The binder covers a patch of the bacterial enzyme 6-carboxy-5,6,7,8-tetrahydropterin synthase where several helices meet a short strand and its neighbouring loops. It is a nanobody of 124 residues, and both chains are numbered sequentially, without an antibody scheme. Every structure and every effect on binding described here is computed rather than measured.

Target sequence: MPQNPFICKKVSFEAGHRLPHHHSKCKNLHGHHYELEVMIGGPLSLDQQSSSYGMVADFHDLKHILKKHILEPWDHAFFVYEKDLELLNFLNSLPEHKTVVTPLPPTAEHLAQLAFNTLNQQMPQNWNLKIVRLYETPTCWAEVSNSLED

Starting nanobody, the first lead: QVQLVESGGGSVQAGGSLRLSCAASGSISSFSLMAWFRQAPGKGREGVAVITSSGTTYDAVKGRFTISQDNAKNTLYLQMNSLKPEDTAMYYCAAYSTSTDYYYWFNEDFYDYWGQGTQVTVSS

Co-folded model of the target and the binder:
Amino acid sequence: MPQNPFICKKVSFEAGHRLPHHHSKCKNLHGHHYELEVMIGGPLSLDQQSSSYGMVADFHDLKHILKKHILEPWDHAFFVYEKDLELLNFLNSLPEHKTVVTPLPPTAEHLAQLAFNTLNQQMPQNWNLKIVRLYETPTCWAEVSNSLED
Amino acid sequence: QVQLVESGGGSVQAGGSLRLSCAASGSISSFSLMAWFRQAPGKGREGVAVITSSGTTYDAVKGRFTISQDNAKNTLYLQMNSLKPEDTAMYYCAAYSTSTDYYYWFNEDFYDYWGQGTQVTVSS
Repeated sequence: MPQNPFICKKVSFEAGHRLPHHHSKCKNLHGHHYELEVMIGGPLSLDQQSSSYGMVADFHDLKHILKKHILEPWDHAFFVYEKDLELLNFLNSLPEHKTVVTPLPPTAEHLAQLAFNTLNQQMPQNWNLKIVRLYETPTCWAEVSNSLED
Repeated sequence: QVQLVESGGGSVQAGGSLRLSCAASGSISSFSLMAWFRQAPGKGREGVAVITSSGTTYDAVKGRFTISQDNAKNTLYLQMNSLKPEDTAMYYCAAYSTSTDYYYWFNEDFYDYWGQGTQVTVSS
């Protein structure tokens, strides 16, 4: 049996954050150009009457899901840890500020977890979300993979 | 389908207190975020307080209001102290279902379920 193929889509967004428990410059308010890579595996569609015949997933559909569920909520947002009360008070005082509150400090690792969980809930069930990788810089990334297939 | 019904609104003198209740037709423990919003006449709806499923709370009125919940009674509360005439508004209970693990606490479009509201009037 041939191995199931994979496809990958990369998107990017700008966002700010701070890590309030950090003992270095990361506790300052700062931003990144984030890049998100998403890898989908699964069987090829063998339904010859489907517009997705021969595909794991339609890139147009994947692009739409990423735009709606990641880019639109996160682009030009500020991530804040839910217990970072001083920052929450300040951001809430700003009119129409795009503030995304996270249950853990908004590290690359935690943001990658949030992206994985969101996408796994929003994708068609026949798609297999394999990897979400979030770059904070061109050379530094955090990765979440689907370990539930065990 | 979850239904949210607010109660406890009414008229009170400035400096007084009021406690709002929001009864849910289903289990409130299934929501990752619940909140109170308010809308004064001619103004947009604004967030007042939030509570997460982990018990984290926040209020937008500098500690005058306390949000809490009773999971056994499926009821969300807002204790309102030191009331001022500018607190006069229709107060709404709102809930967010768990489709994501991150939140827009005070973006009304984020919330899936809304009550019909209860009026609070604070006279000087």

## Variant 1: Y103L

The Y103L variant makes an interaction predicted to lose strength against the current lead. Y103, in the binder's CDR3, forms a backbone-to-backbone hydrogen bond with V101 on the target's strand. Leucine could make the same bond, yet the variant cannot be placed reliably, so the contacts do not explain the loss.

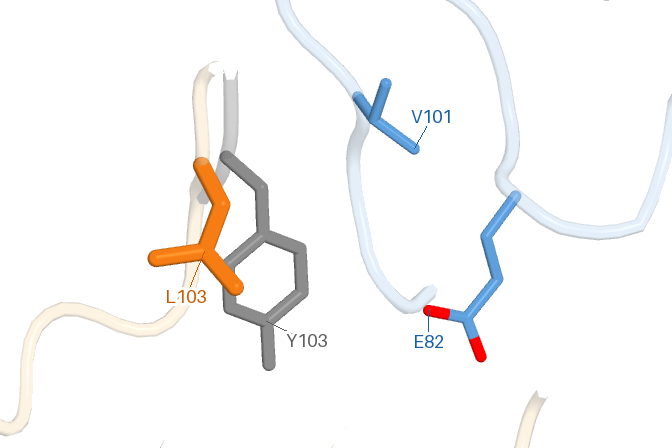
Y103L beside target E82 and V101, with the old side chain gray, the new one orange and target residues blue. Here and below, any dashes link polar atoms that lie close in one sampled model; the text follows the consensus of the predictions, so the two can differ.

## Variant 2: F106D

Consider F106D, which is predicted to worsen binding greatly. The CDR3 ring rests against N92 on a target helix, while the aspartate variant finds no dependable position. A small, charged group that prefers water is probably a poor substitute for that broad face.

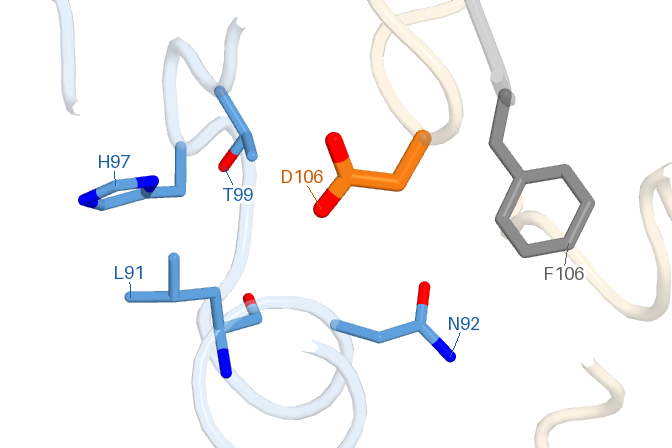
F106D with target L91, N92, H97 and T99.

## Variant 3: W105M

If W105M is made, the binder is expected to bind far worse. This CDR3 tryptophan spans the target's E82, L88 and V101, bridging a loop, a helix and the strand. With methionine the arrangement becomes uncertain, suggesting that a flexible hydrophobic chain cannot replace the wide, rigid indole.

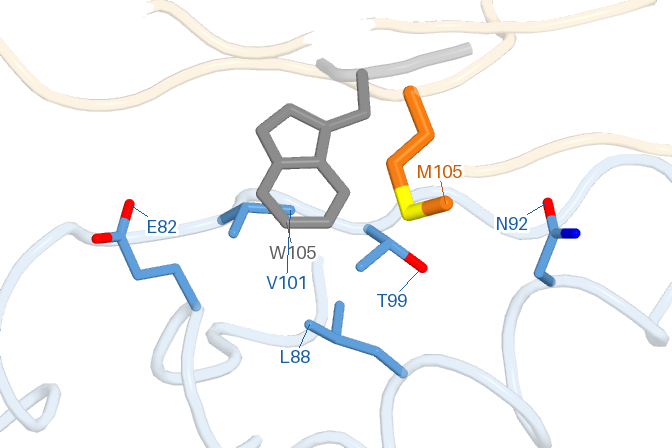
W105M among target E82, L88, N92, T99 and V101.

## Variant 4: T56I

Engineered into the current lead, T56I loosens predicted binding. T56, in CDR2, lies against the target's E82 and hydrogen-bonds to it. Isoleucine keeps the branched shape but has no hydroxyl to offer the carboxylate, which may be why no clear complex emerges.

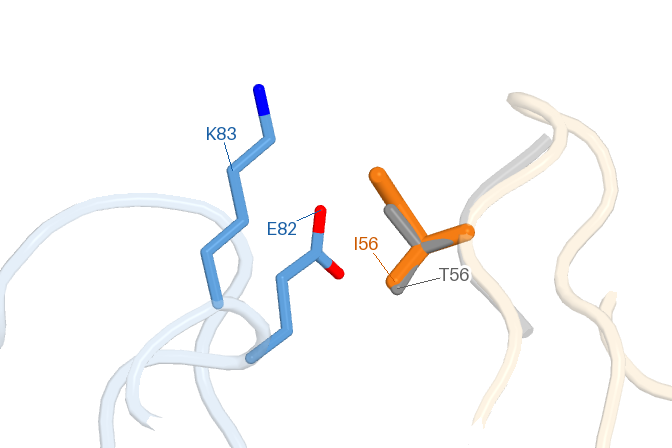
T56I near target E82 and K83.

## Variant 5: D101T

Should D101T be adopted, the target is expected to be held more weakly. The CDR3 aspartate hydrogen-bonds to N117 on a target helix. Threonine is also polar but lacks the charge and the same reach. Either could matter, although the variant's placement is too doubtful to tell.

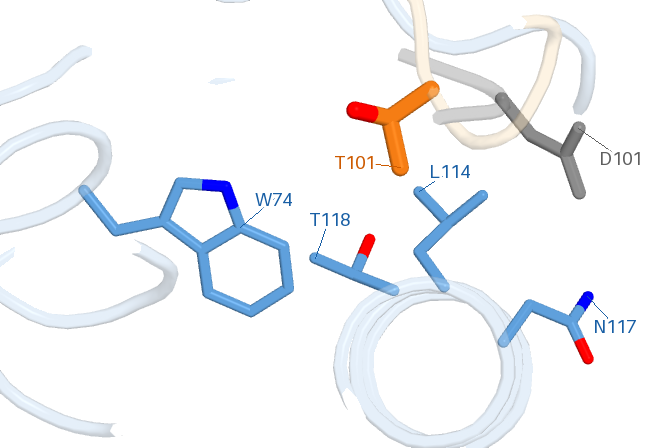
D101T laid onto the earlier design's pose, with target W74, L114, N117 and T118.

## Variant 6: Y102Q

With Y102Q, the modelled interaction loses strength against the current lead. This CDR3 tyrosine hydrogen-bonds to the backbone of target H69 and nestles against P73, W74 and V100. The glutamine variant has no settled binding mode, plausibly because these nonpolar residues need a ring to cover them.

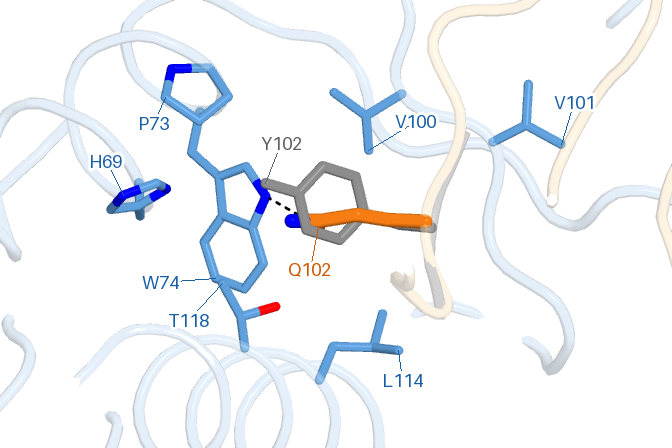
Y102Q amid target H69, P73, W74, V100, L114 and T118.

## Variant 7: S54N, W105Y, F106S

Consider S54N, W105Y and F106S, which together sharply worsen predicted binding. S54, in CDR2, only grazes the target's E82, whereas W105 and F106 cover its E82, L88, V101 and N92. Shrinking both large side chains could account for the poorly defined complex, but no single mutation can be blamed.

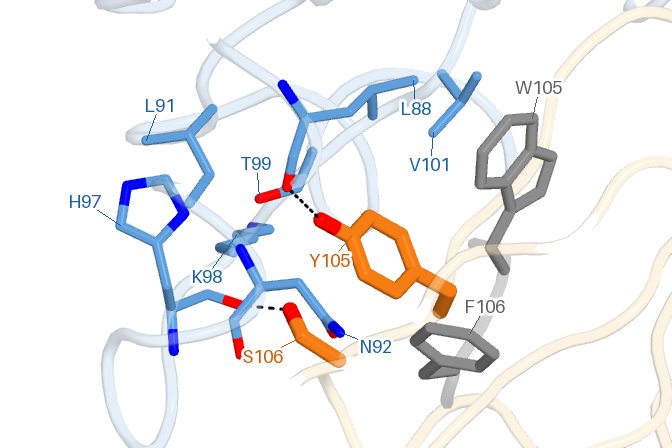
W105Y and F106S with target L88, N92, T99 and V101.

## Variant 8: Y58R, D101Y, Y102F

If Y58R, D101Y and Y102F are made, the binder is predicted to bind much worse. The original residues hydrogen-bond to the target's N89, N117 and H69 backbone, respectively. All three bonding groups are replaced or removed at once, and the resulting model is too uncertain to separate their effects.

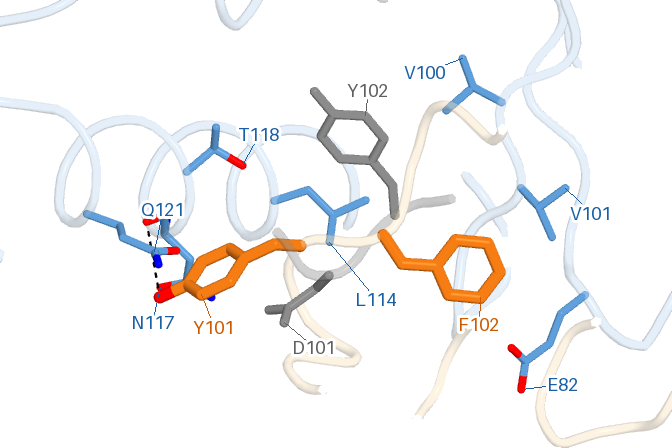
Y102F and D101Y with target V100, L114, N117 and T118.

## Variant 9: Y58R

Engineered into the current lead alone, Y58R greatly loosens computed binding. The CDR2 tyrosine both leans on and hydrogen-bonds to N89 of a target helix. Arginine can donate hydrogen bonds, but its long, charged chain apparently cannot stand in for the ring, and no reliable fit is found. This mutation could by itself explain the previous result.

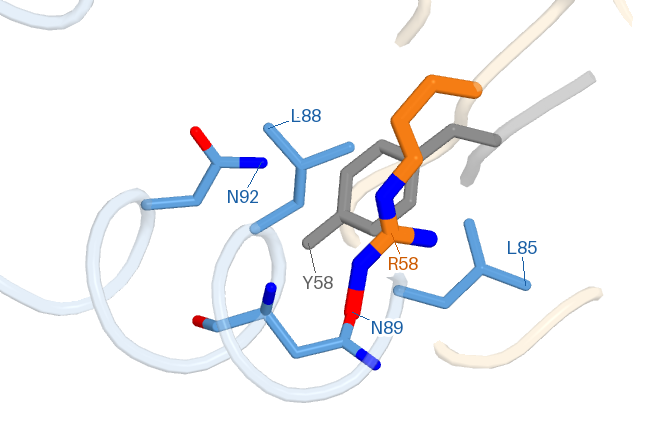
Y58R facing target L85, L88, N89 and N92.

## Variant 10: S99R, D101T, Y102R

Should S99R, D101T and Y102R be adopted, the predicted hold on the target becomes far weaker. S99, in CDR3, just brushes target Q121 and Q122, D101 bonds to N117, and Y102 covers the patch around W74. The variant's position is unresolved. D101T alone costs less, so the arginines probably add to the penalty, perhaps by bringing charge to that nonpolar patch.

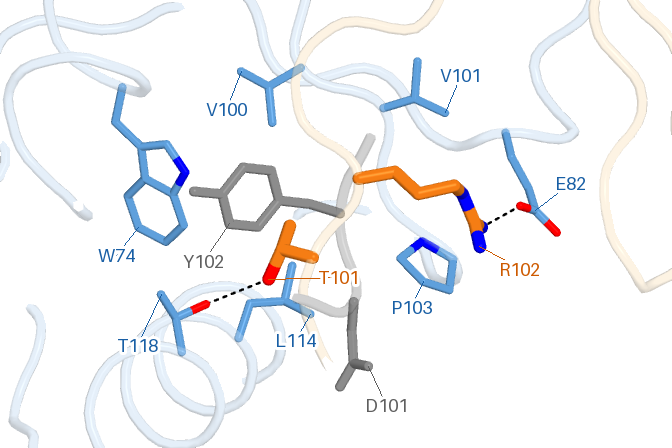
Y102R and D101T with target W74, V100, L114 and T118.

## Variant 11: Y104Q

The interaction made by the Y104Q variant is predicted to gain strength over the current lead. The CDR3 tyrosine hydrogen-bonds to the backbone of target P73 and presses against P73, T99 and V100, all of which glutamine touches only lightly. Lighter contact does not explain a gain, though a slimmer side chain may let the loop settle better. Y104Q is carried forward.

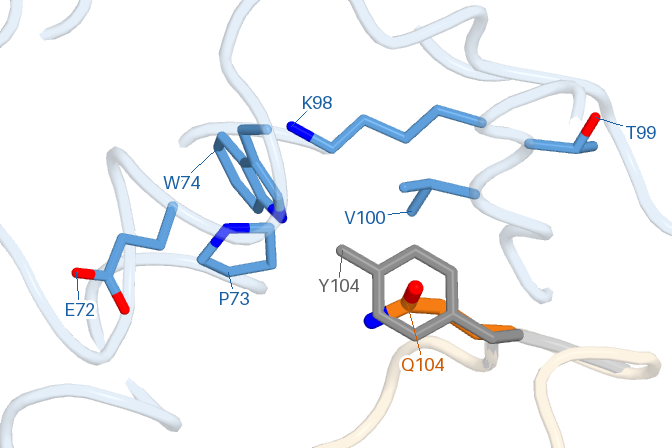
Y104Q beside target P73, W74, T99 and V100.

## Variant 12: Y58L, D101N, Q104Y

Consider Y58L, D101N and Q104Y, which in combination are expected to worsen binding severely. In the current lead, Y58 lies on target L88 and N89 and hydrogen-bonds to N89, while D101 bonds to N117. The variant removes the Y58 ring and hydroxyl, neutralizes D101 and undoes the gain from Q104. It docks in no convincing way, and each mutation's share is unknown.

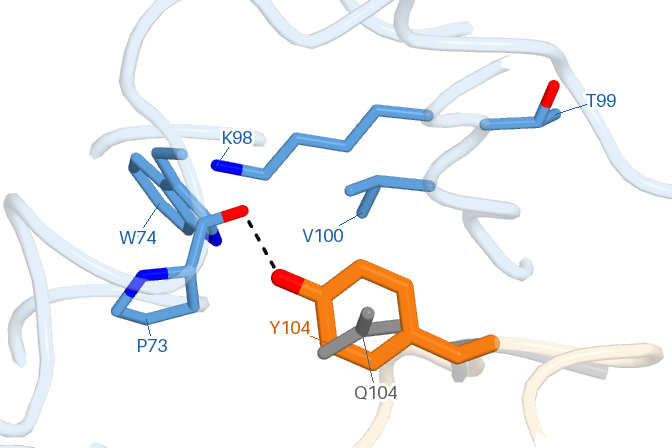
Q104Y with target P73, W74, K98, T99 and V100.

## Variant 13: Y102W

If Y102W is made, the binder is predicted to bind far better. In the current lead, the tyrosine bonds to the backbone of target H69 and contacts W74, V100, L114 and T118. Tryptophan gives up that bond, hydrogen-bonds to T118 instead, and lies against P73, W74, V100 and L114. The larger ring seems to fill this hydrophobic hollow more completely.

Elsewhere, the backbone of binder framework residue G47 now bonds to target N92, D101 rests on target L114, and Q104 bonds to the target's P73 backbone. Y58 stops packing against target N89. Y102W joins the lead.

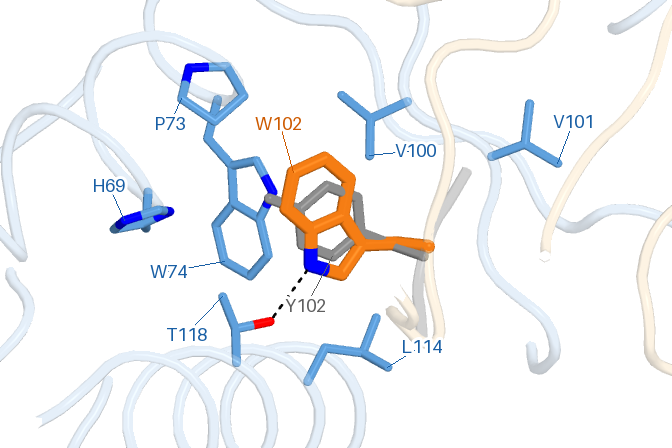
Y102W amid target H69, P73, W74, V100, L114 and T118.

## Variant 14: S54R, S99A, Y103F

Engineered into the current lead, S54R, S99A and Y103F tighten predicted binding. S54 has no consistent partner, whereas arginine reaches P103 in a target loop. A99 keeps the backbone hydrogen bond that S99 now makes to target Q121, and F103 keeps the backbone pairing with target V101, so neither bond needs the discarded hydroxyl. The arginine contact may help, but the credit belongs to the set, and all three are kept.

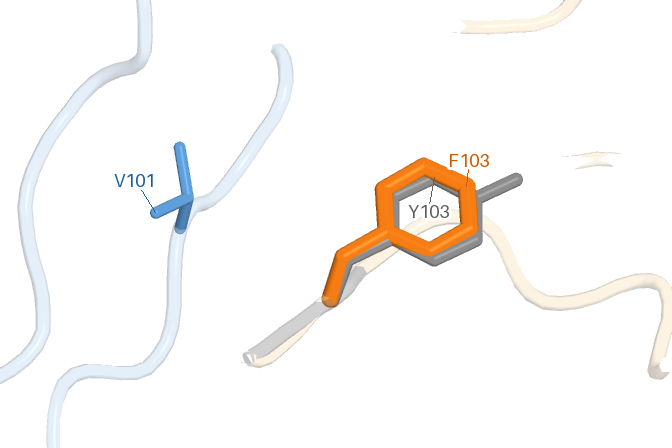
Y103F next to target V101.

## Variant 15: A99T, F103R, F106I

Should A99T, F103R and F106I be adopted, the target is expected to be held much more weakly. A99 and F103 make backbone bonds to target Q121 and V101, and F106 now covers L88, N92 and T99. The variant yields no trustworthy geometry. Losing two rings is a plausible cause, in line with Y103L and F106D, but the mutations are not tested separately.

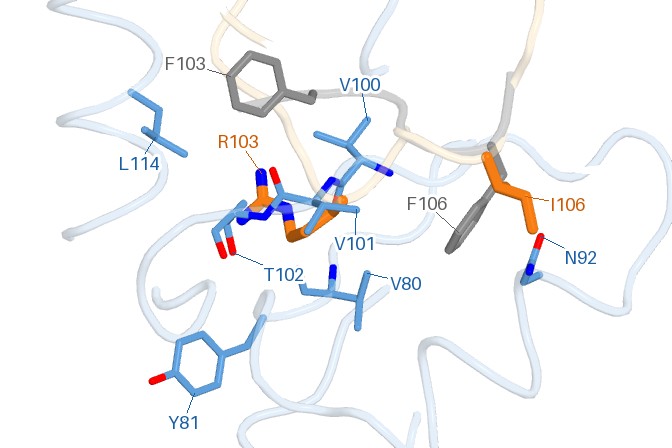
F103R and F106I laid onto the earlier design's pose, with target N92, V100 and V101.

## Variant 16: D101L

The D101L variant's computed interaction loses strength against the current lead. Aspartate rests on target L114, and leucine contacts both L114 and N117, but the binder's Y58 loses a hydrogen bond to target N92. Added contact evidently does not guarantee a gain. Since threonine also fares worse here, the carboxylate may matter in a way the contacts do not reveal.

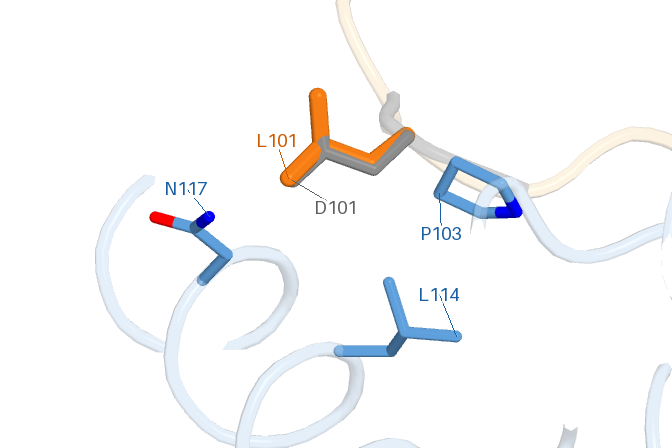
D101L beside target P103, L114 and N117.

## What the target wants

The best design carries S54R, S99A, Y102W, Y103F and Y104Q. It has a well-defined modelled interface and is predicted to bind far better than the starting nanobody.

Final sequence: QVQLVESGGGSVQAGGSLRLSCAASGSISSFSLMAWFRQAPGKGREGVAVITSRGTTYDAVKGRFTISQDNAKNTLYLQMNSLKPEDTAMYYCAAYSTATDWFQWFNEDFYDYWGQGTQVTVSS

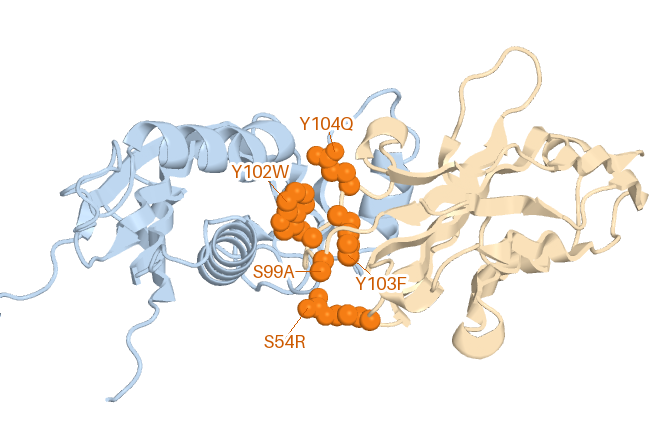
The final complex, with the target pale blue, the binder pale orange and the side chains that differ from the start as orange spheres.

The predictions favor an interface built on CDR3 aromatics. Binder position 102 does best with tryptophan, which covers the target's P73, W74, V100 and L114 and bonds to T118. W105 bridges target E82, L88 and V101, and F106 covers L88, N92 and T99. Position 103 pairs with the target's strand through its backbone, yet appears to prefer a ring. Position 104 is the exception, where glutamine is favored over tyrosine.

Around this core, the predictions favor aspartate at binder position 101, the T56 hydroxyl for target E82, and the Y58 ring and hydroxyl for target L88, N89 and N92. R54 and A99 are supported only together with F103. They argue against smaller or charged replacements for the rings at 58, 102, 105 and 106, and against aliphatic replacements for T56 or D101.